Editing a minibinder against the ascorbate-specific PTS system EIIA component

The target was the ascorbate-specific PTS system EIIA component from Actinomycetota.

Target sequence: MADAGNAVVIDAVTGVPAGDWRAAITESCRPLLDAGAVTDRYPARCVELIEEHGPYVVLAPGLALAHARPEDGVKQLCLASATLAEPVEFGHADNDPVDLVLAFGSPDDAQHLGLLQALAEHLLTGLADTLRQSTDREQAIRALERVAHSVEQDAGDGT

Starting binder sequence: EEREIVREAARLARRLKREGKSAREIFREVIEVAEDMTDDGLADFVAIRVIAYLLEEGDEDFRR

In silico complex, binder last:
């Protein structure tokens, strides 16, 4: 069956080998690439933005948000967690080393900001700890599905 | 230019927190202001900084 078009691509992987931060970013995007949610350009752009601006994506101890712009090759809304086999230095003064990377992409600007907001809300309520503690892929995917569901509710303006 | 916008966003986030706004309200209001002040490319840097600020403060509104 061809892509559903409306479906959110979600995955979670652990034990991800990465020898440096460039590999950490690239391998964290791989589930999204393999699913066809993003093109090859997307992980390359993620790396380029970090090279240009520094490790701004490392927003809390051990946590990075691997992403680029909707126009950088996103085909559909997507989100994956990658728990690294060993922590990786990104060069962030306060938050290194990184052990968890959330890779995501949004096909347009509205969904992009909505997903960032949903991630913020879920990270504040323990999402990163949940993902780090999960050894069951389906459990981790359900946690990420709740993030994606929040984006849909915000667009609908819940009660 | 970029640093100034990010610093202004952080100041606004701190003010809204002092006013008792929720983390969701803070994120929304700061991003709306940033979009008025800059193009879409810079809004991502503002969003990341706001998320980092909220995580550092451990906003209790999200713990419910």
């Amino acid at each position: 069956m061809a892509d559903a078009g409306n479906a959110v691509v979600i995955d979670a992987v652990t034990g991800v080998p990465a020898g440096d931060w460039r590999a950490a970013i690239t391998e964290s995007c791989r589930p999204l690439l393999d699913a066809g949610a993003v093109t090859d350009r997307y992980p390359a752009r993620c790396v380029e933005l970090i090279e240009e601006h520094g490790p701004y994506v490392v927003l809390a101890p051990g946590l990075a948000l691997a992403h680029a712009r909707p126009e950088d090759g996103v085909k559909q809304l997507c989100l994956a967690s990658a728990t690294l086999a060993e922590p990786v230095e990104f060069g962030h003064a306060d938050n290194d080393p990184v052990d968890l990377v959330l890779a995501f992409g949004s096909p347009d600007d509205a969904q992009h900001l909505g997903l960032l907001q949903a991630l913020a809300e879920h990270l504040l309520t323990g999402l990163a700890d949940t993902l780090r503690q999960s050894t069951d892929r389906e459990q981790a995917i359900r946690a990420l599905e709740r993030v994606a569901h929040s984006v849909e509710q915000d667009a609908g303006d819940g009660t | 230019e970029e640093r100034e916008i990010v610093r202004e966003a952080a100041r606004l986030a701190r003010r809204l927190k002092r006013e008792g706004k929720s983390a969701r309200e803070i994120f929304r209001e700061v991003i709306e202001v940033a979009e008025d002040m800059t193009d879409d490319g810079l809004a991502d840097f503002v969003a990341i900084r706001v998320i980092a600020y909220l995580l550092e403060e451990g906003d209790e509104d999200f713990r419910r």

All structures and binding outcomes here are computed predictions, with no experimental measurement behind them.

The first design made the edit G41->E in the binder's third helix, where the glycine had no lasting contact with the target. With this edit, engagement with the target was predicted to be enhanced. The glutamate formed a salt bridge with target R45, and probably helped by meeting a positive charge that glycine could not reach. This became the working design.

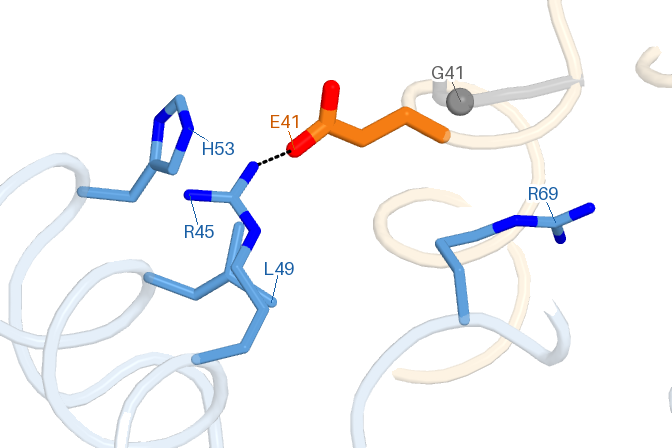
G41->E near target R45, L49, H53 and R69, with the old side chain gray, the new one orange and target residues blue. Each close-up shows one of several predicted models, with close polar atoms joined by dashes; the text follows the consensus of the predictions, so the two can differ.

Next came L55->A, also in the third helix, where the leucine lay against target L59, L123 and L124. Predicted binding by this variant trailed that of the working design. The alanine reached only L124, and the binder shifted on the target. A methyl group was probably too small to cover this hydrophobic patch, and L55 stayed.

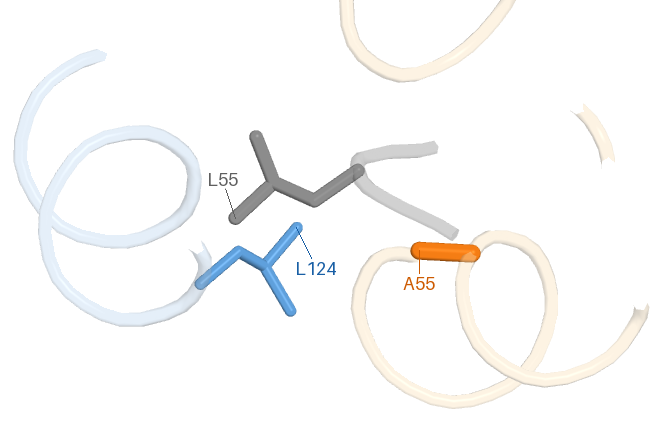
L55->A beside target L124, with the old binder laid onto the new pose.

The following design combined F27->I + F45->H + A52->Y. In the second helix, F27 had touched target L116, Q117 and A120; in the third, F45 had met target H53 and Y56, and A52 target L59. With these edits, the modelled complex was less stable. I27 kept only Q117, H45 hydrogen-bonded to the backbone of Y56, and Y52 lay against target L124. The binder moved, and its R24 lost a salt bridge to target E121. Lost hydrophobic contact or tyrosine's bulk may have been responsible, and the set was dropped.

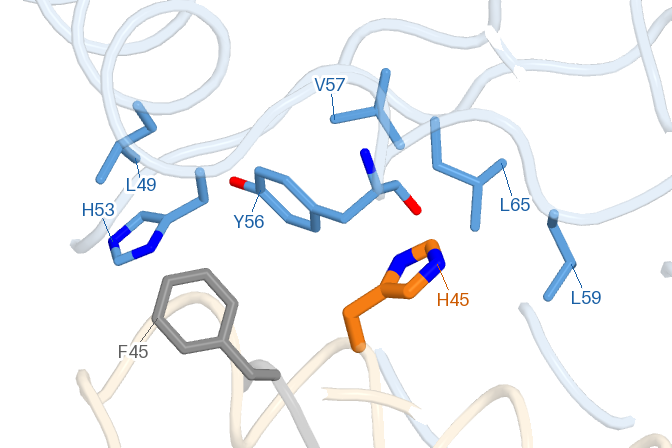
F45->H among target L49, H53, Y56, V57, L59 and L65.

Another design altered the third helix with A47->W + A52->P + L55->I. A47 had grazed target L116, A52 had touched target L59, and L55 had covered the target's leucine patch. According to the prediction, these edits made the binder far worse at holding the target. It could not be placed reliably, so its contacts were unknown. Proline may have broken the helix, or tryptophan crowded the interface. None was kept.

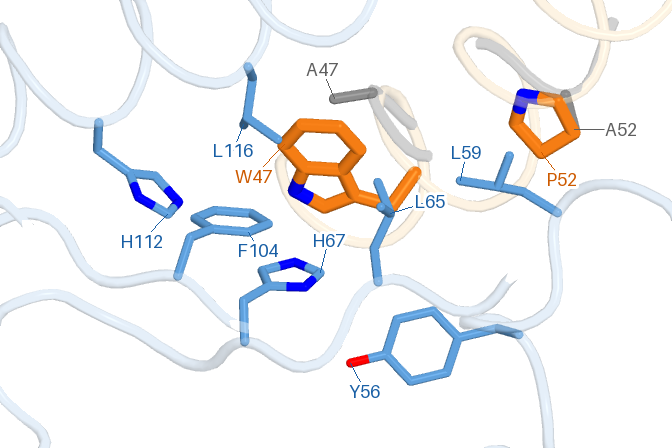
A47->W and A52->P laid onto the earlier design's pose, near target Y56, L59, H67 and L116.

The edit F45->V was then tried alone, replacing the ring that rested on target H53 and Y56. For the binder carrying it, the computed association was favored over that of the working design. Valine kept the same partners, while binder E2 and E41 gained hydrogen bonds to H53, and E41 also met target L49. The smaller side chain probably let its neighbors settle closer. This became the working design.

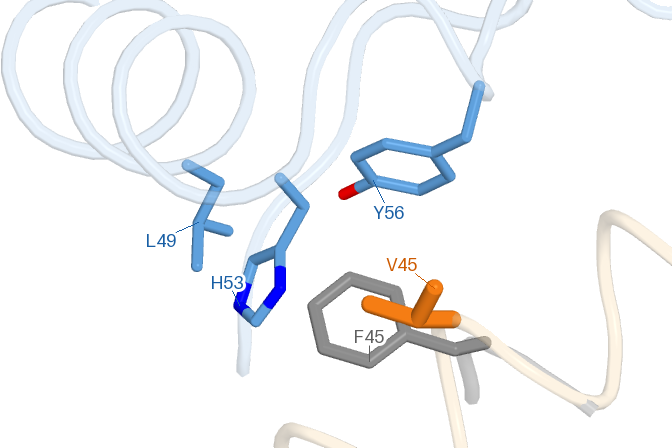
F45->V beside target L49, H53 and Y56.

The next edit, D59->A, changed a third-helix aspartate that made no persistent contact with the target. Engagement was predicted to be impaired. Alanine made none either, so the contacts did not explain the result. Binder D59 was retained.

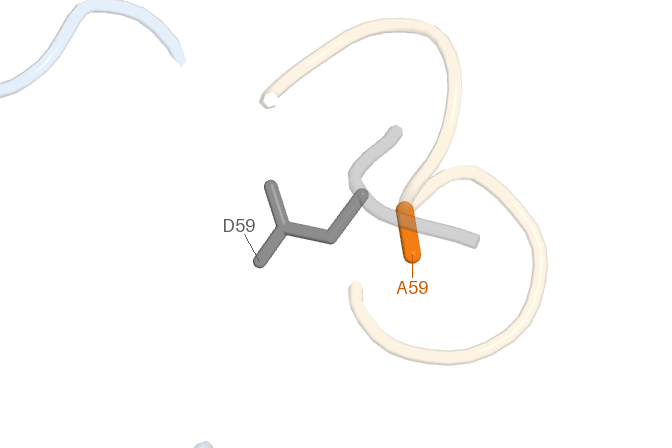
D59->A, with no target residue close enough to be drawn.

Then came D40->N + A43->L + I48->T, all in the third helix. D40 had formed a salt bridge with target R69 but sat near the like charge of target D109. A43 lay clear of the target, and I48 touched target Y56, L59 and H67. Predicted binding by this variant resembled that of the working design. N40 still touched R69, with neither the bridge nor the repulsion, and L43 stayed clear. T48 gave up L59 but hydrogen-bonded to H67. These trades may have cancelled out, and the working design stood.

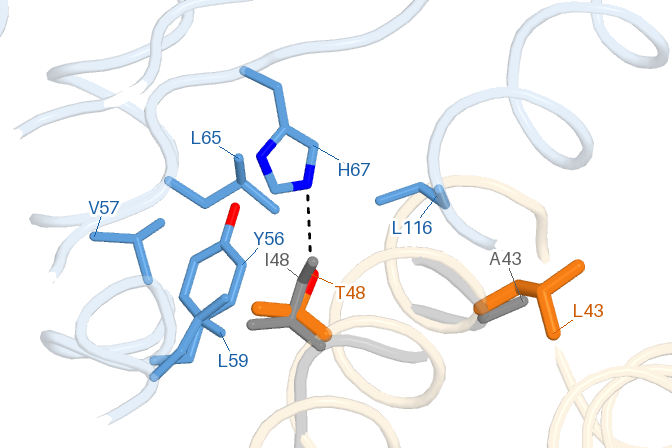
I48->T and A43->L, with target Y56, L59, H67 and L116.

The design E2->Q + E35->N + R49->V spanned all three helices. E2 had hydrogen-bonded to target H53, E35 had brushed target L113, and R49 had lightly touched target H53 and Y56. The resulting complex was modelled as far less stable. Q2 touched H53 without the hydrogen bond, N35 still brushed L113, and V49 only grazed Y56. The lost bond may have mattered, as may the poorer helix formers asparagine and valine, but such modest contact changes hardly explained so large a fall. The edits were discarded.

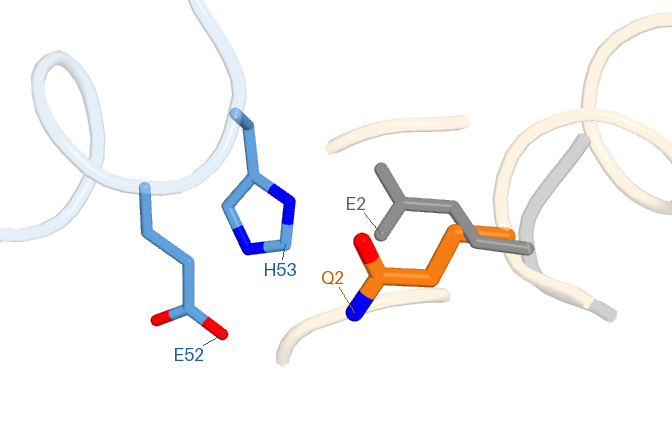
E2->Q beside target E52 and H53.

Next, L54->V shortened a third-helix residue that only skimmed target L124. According to the prediction, this made the binder worse at holding the target. Valine actually made fuller contact with L124, while binder F27 traded target L116 for A120. The branched side chain may have disturbed how the binder's helices fitted together. L54 stayed.

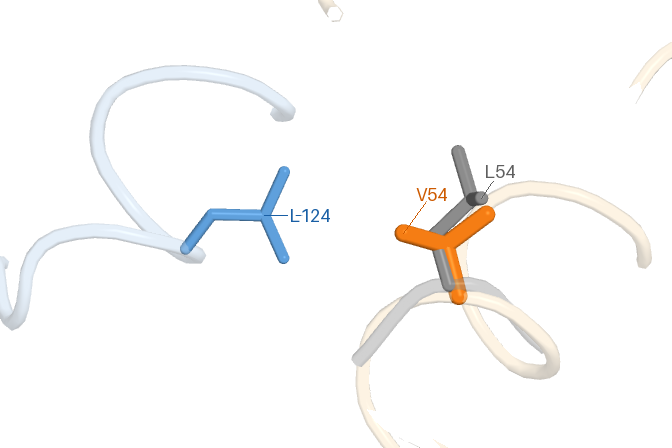
L54->V beside target L124.

The following design was D40->N + I48->T + R49->H. As before, D40 lay between target R69 and D109, I48 touched target Y56, L59 and H67, and R49 brushed target H53 and Y56. For this binder, the computed association was on par with that of the working design. N40 again shed both attraction and repulsion, T48 again hydrogen-bonded to H67, and H49 leaned on Y56. These positions seemed to tolerate polar replacements, but the set was not adopted.

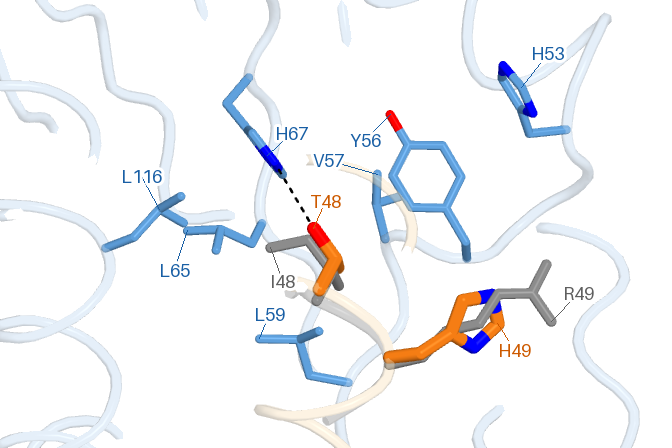
I48->T and R49->H near target H53, Y56, L59 and H67.

Then came R24->A + I31->M + D44->G. In the second helix, R24 had touched target Q117 and formed a salt bridge with target E121, while I31 met target L113. In the third, D44 had a salt bridge to target R69 and a hydrogen bond to target H112. Engagement was predicted to be severely impaired. M31 kept L113, but A24 could form no salt bridge, and G44 merely grazed target H67. Losing charge pairs on both helices was the likely cause, and the edits were dropped.

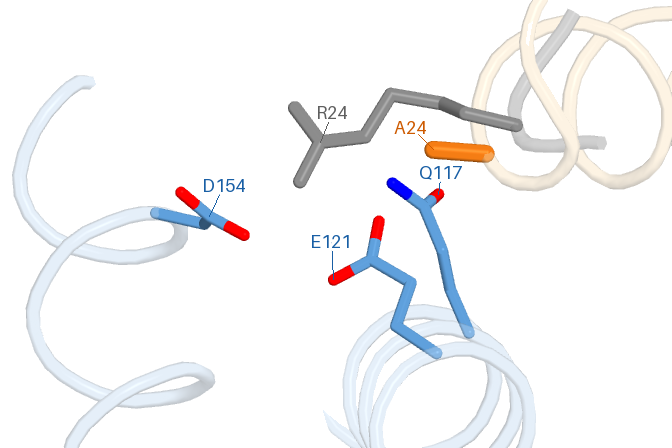
R24->A near target Q117, E121 and D154.

Another design combined A10->L + D40->N + G58->H. Neither A10, in the first helix, nor G58, late in the third, had held any contact with the target, while D40 paired with target R69 near D109. Predicted binding by this variant surpassed that of the working design. H58 lay against target L124 and hydrogen-bonded to its backbone, N40 kept touching R69, and L10 stayed off the target. Since D40->N had appeared in designs that changed little, the histidine was a plausible source of the gain, though L10 might have helped the fold. All three edits entered the working design.

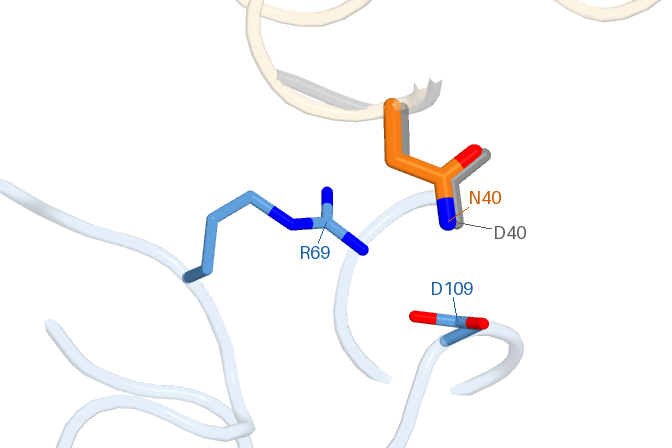
D40->N beside target R69 and D109.

The edit D44->E lengthened the acid that bound target R69 and H112. With it, the modelled complex was less stable. Glutamate kept the salt bridge and hydrogen bond, and even added a hydrogen bond to target H67, though it no longer nestled against R69. The contacts explained little; perhaps the longer, more flexible chain fitted less comfortably. D44 stayed.

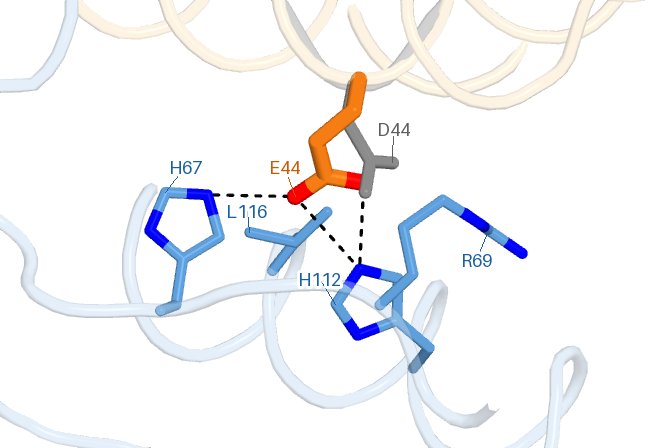
D44->E among target H67, R69, H112 and L116.

Next was R28->N in the second helix, where the arginine hydrogen-bonded to target Q117. According to the prediction, this made the binder no better or worse at holding the target. Asparagine only brushed Q117, suggesting that the bond had contributed little. The working design kept R28.

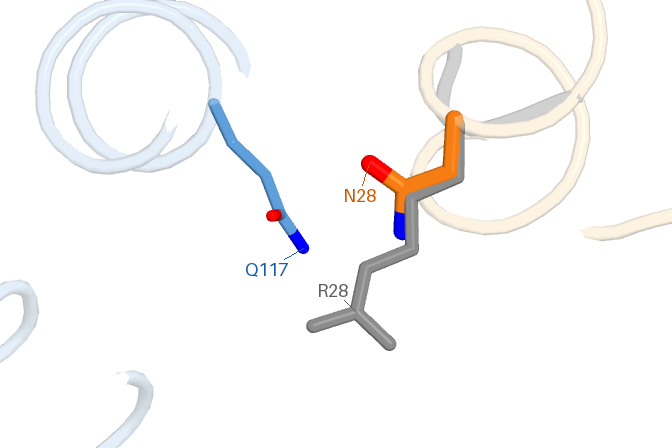
R28->N beside target Q117.

The following design carried A23->V + R24->H + E41->H. A23, in the second helix, had grazed target L124, and R24 had formed salt bridges with target E121 and D154. E41 had paired with target R45 and hydrogen-bonded to target H53, near the like charge of target E52. For this binder, the computed association was strongly disfavored relative to the working design. V23 pressed on L124, H24 hydrogen-bonded to target Q117, and H41 to R45, but the salt bridges were gone. Mostly neutral histidines probably could not replace full charges, and the set was rejected.

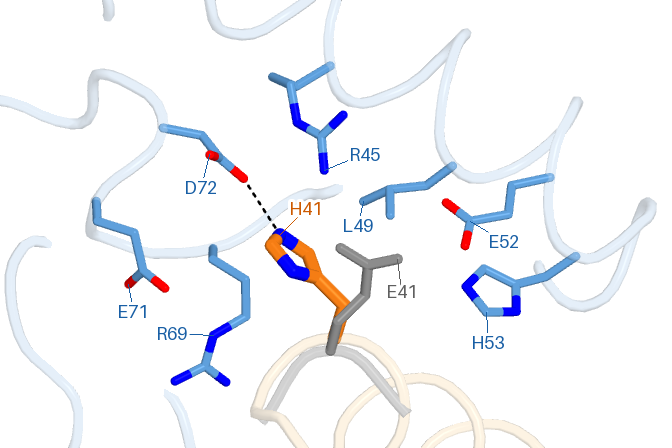
E41->H among target R45, L49, E52, H53 and R69.

Then came E2->T + N40->W + D44->Q. E2 had hydrogen-bonded to target H53, N40 had touched target R69, and D44 had bound target R69 and H112. Engagement was predicted to be greatly impaired. W40 spread across target A68, R69, P70 and H112, but T2 lost contact, and Q44 kept the H112 bond without the salt bridge. The added surface apparently did not make up for the lost polar pairings, so nothing was carried forward.

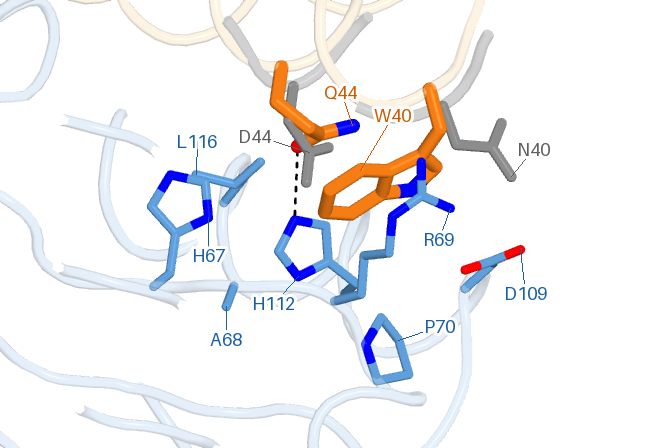
N40->W and D44->Q near target H67, A68, R69, P70 and H112.

Another design made R24->D + F27->P + D44->N. R24 had paired with target E121 and D154, F27 had covered target L113, L116 and Q117, and D44 had bound target R69 and H112. Predicted binding by this variant trailed far behind that of the working design. D24 faced the like charge of E121, and P27 only skimmed target A120 and may have kinked its helix. N44 hydrogen-bonded to target H67 and H112 but had no charge for R69. Any of these could have hurt, and all were dropped.

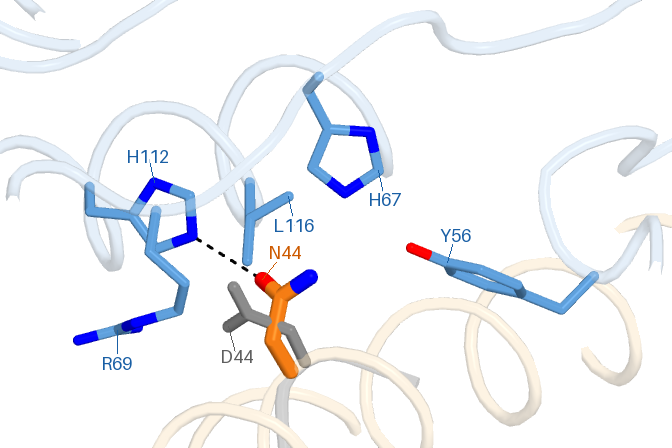
D44->N among target Y56, H67, R69, H112 and L116.

Next came I31->T + I48->T + F62->L. I31 had touched target L113, I48 had met target Y56 and H67, and F62, near the binder's end, had no regular target partner. With these edits, the modelled complex was more stable. T48 kept its partners and hydrogen-bonded to H67, and binder R49 settled against Y56, while T31 and L62 stayed off the target. The new bond may have helped, but I48->T had also appeared in designs with no gain, so credit could not be assigned. This became the working design.

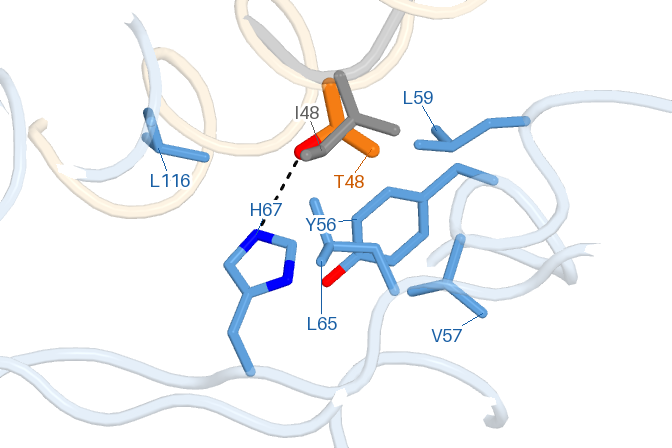
I48->T among target Y56, V57, L59, L65, H67 and L116.

The design E8->R + S22->T + E29->R changed residues in the first helix, the following loop and the second helix, none in sustained contact with the target. According to the prediction, the binder was no better or worse at holding the target. The replacements also stayed clear, which probably explained why even charge reversals were tolerated. They were not kept.

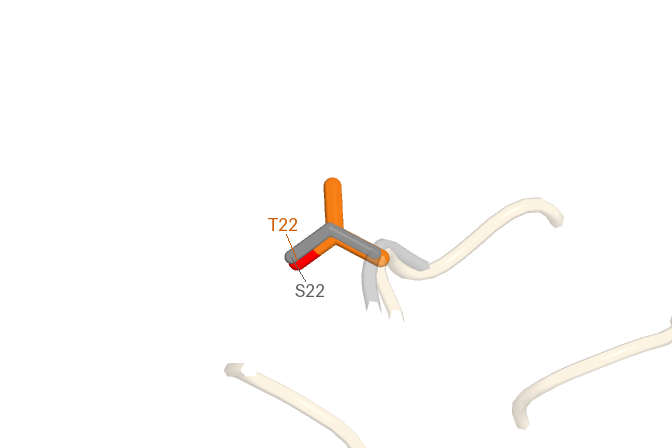
S22->T, with no target residue close enough to be drawn.

The best design overall carried A10->L + I31->T + D40->N + G41->E + F45->V + I48->T + G58->H + F62->L. It was predicted to bind far better than the starting binder, with a confidently modelled interface.

Final binder sequence: EEREIVREALRLARRLKREGKSAREIFREVTEVAEDMTDNELADVVATRVIAYLLEEHDEDLRR

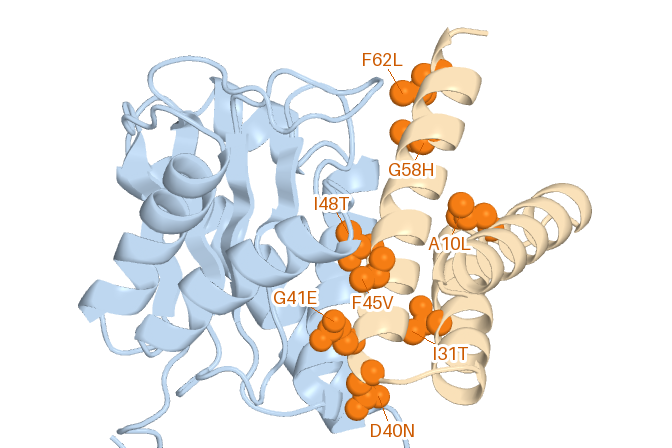
The final complex, with the target pale blue, the binder pale orange and side chains that differ from the start as orange spheres.

Against this target, the predictions favor matched charges: arginine at binder position 24 for target E121 and D154, glutamate at 41 for target R45, and aspartate at 44 for target R69 and H112. They also favor hydrophobic side chains of suitable size: leucine at 55 for target L59, L123 and L124, and valine rather than phenylalanine at 45 for target H53 and Y56. Binder F27, I51 and A52 completed the hydrophobic face against target L116, A120 and L59.

With less certainty, because they were only tested in combination, the predictions favor glutamate at 2 for target H53, threonine at 48 for target H67, histidine at 58 for target L124, and asparagine at 40, which avoids repelling target D109. They argue against shortening binder L54 or L55, replacing D44 even with glutamate, or changing D59 to alanine. Designs that put proline into an interface helix or removed the charge at 24 or 41 also fared poorly, though always alongside other edits.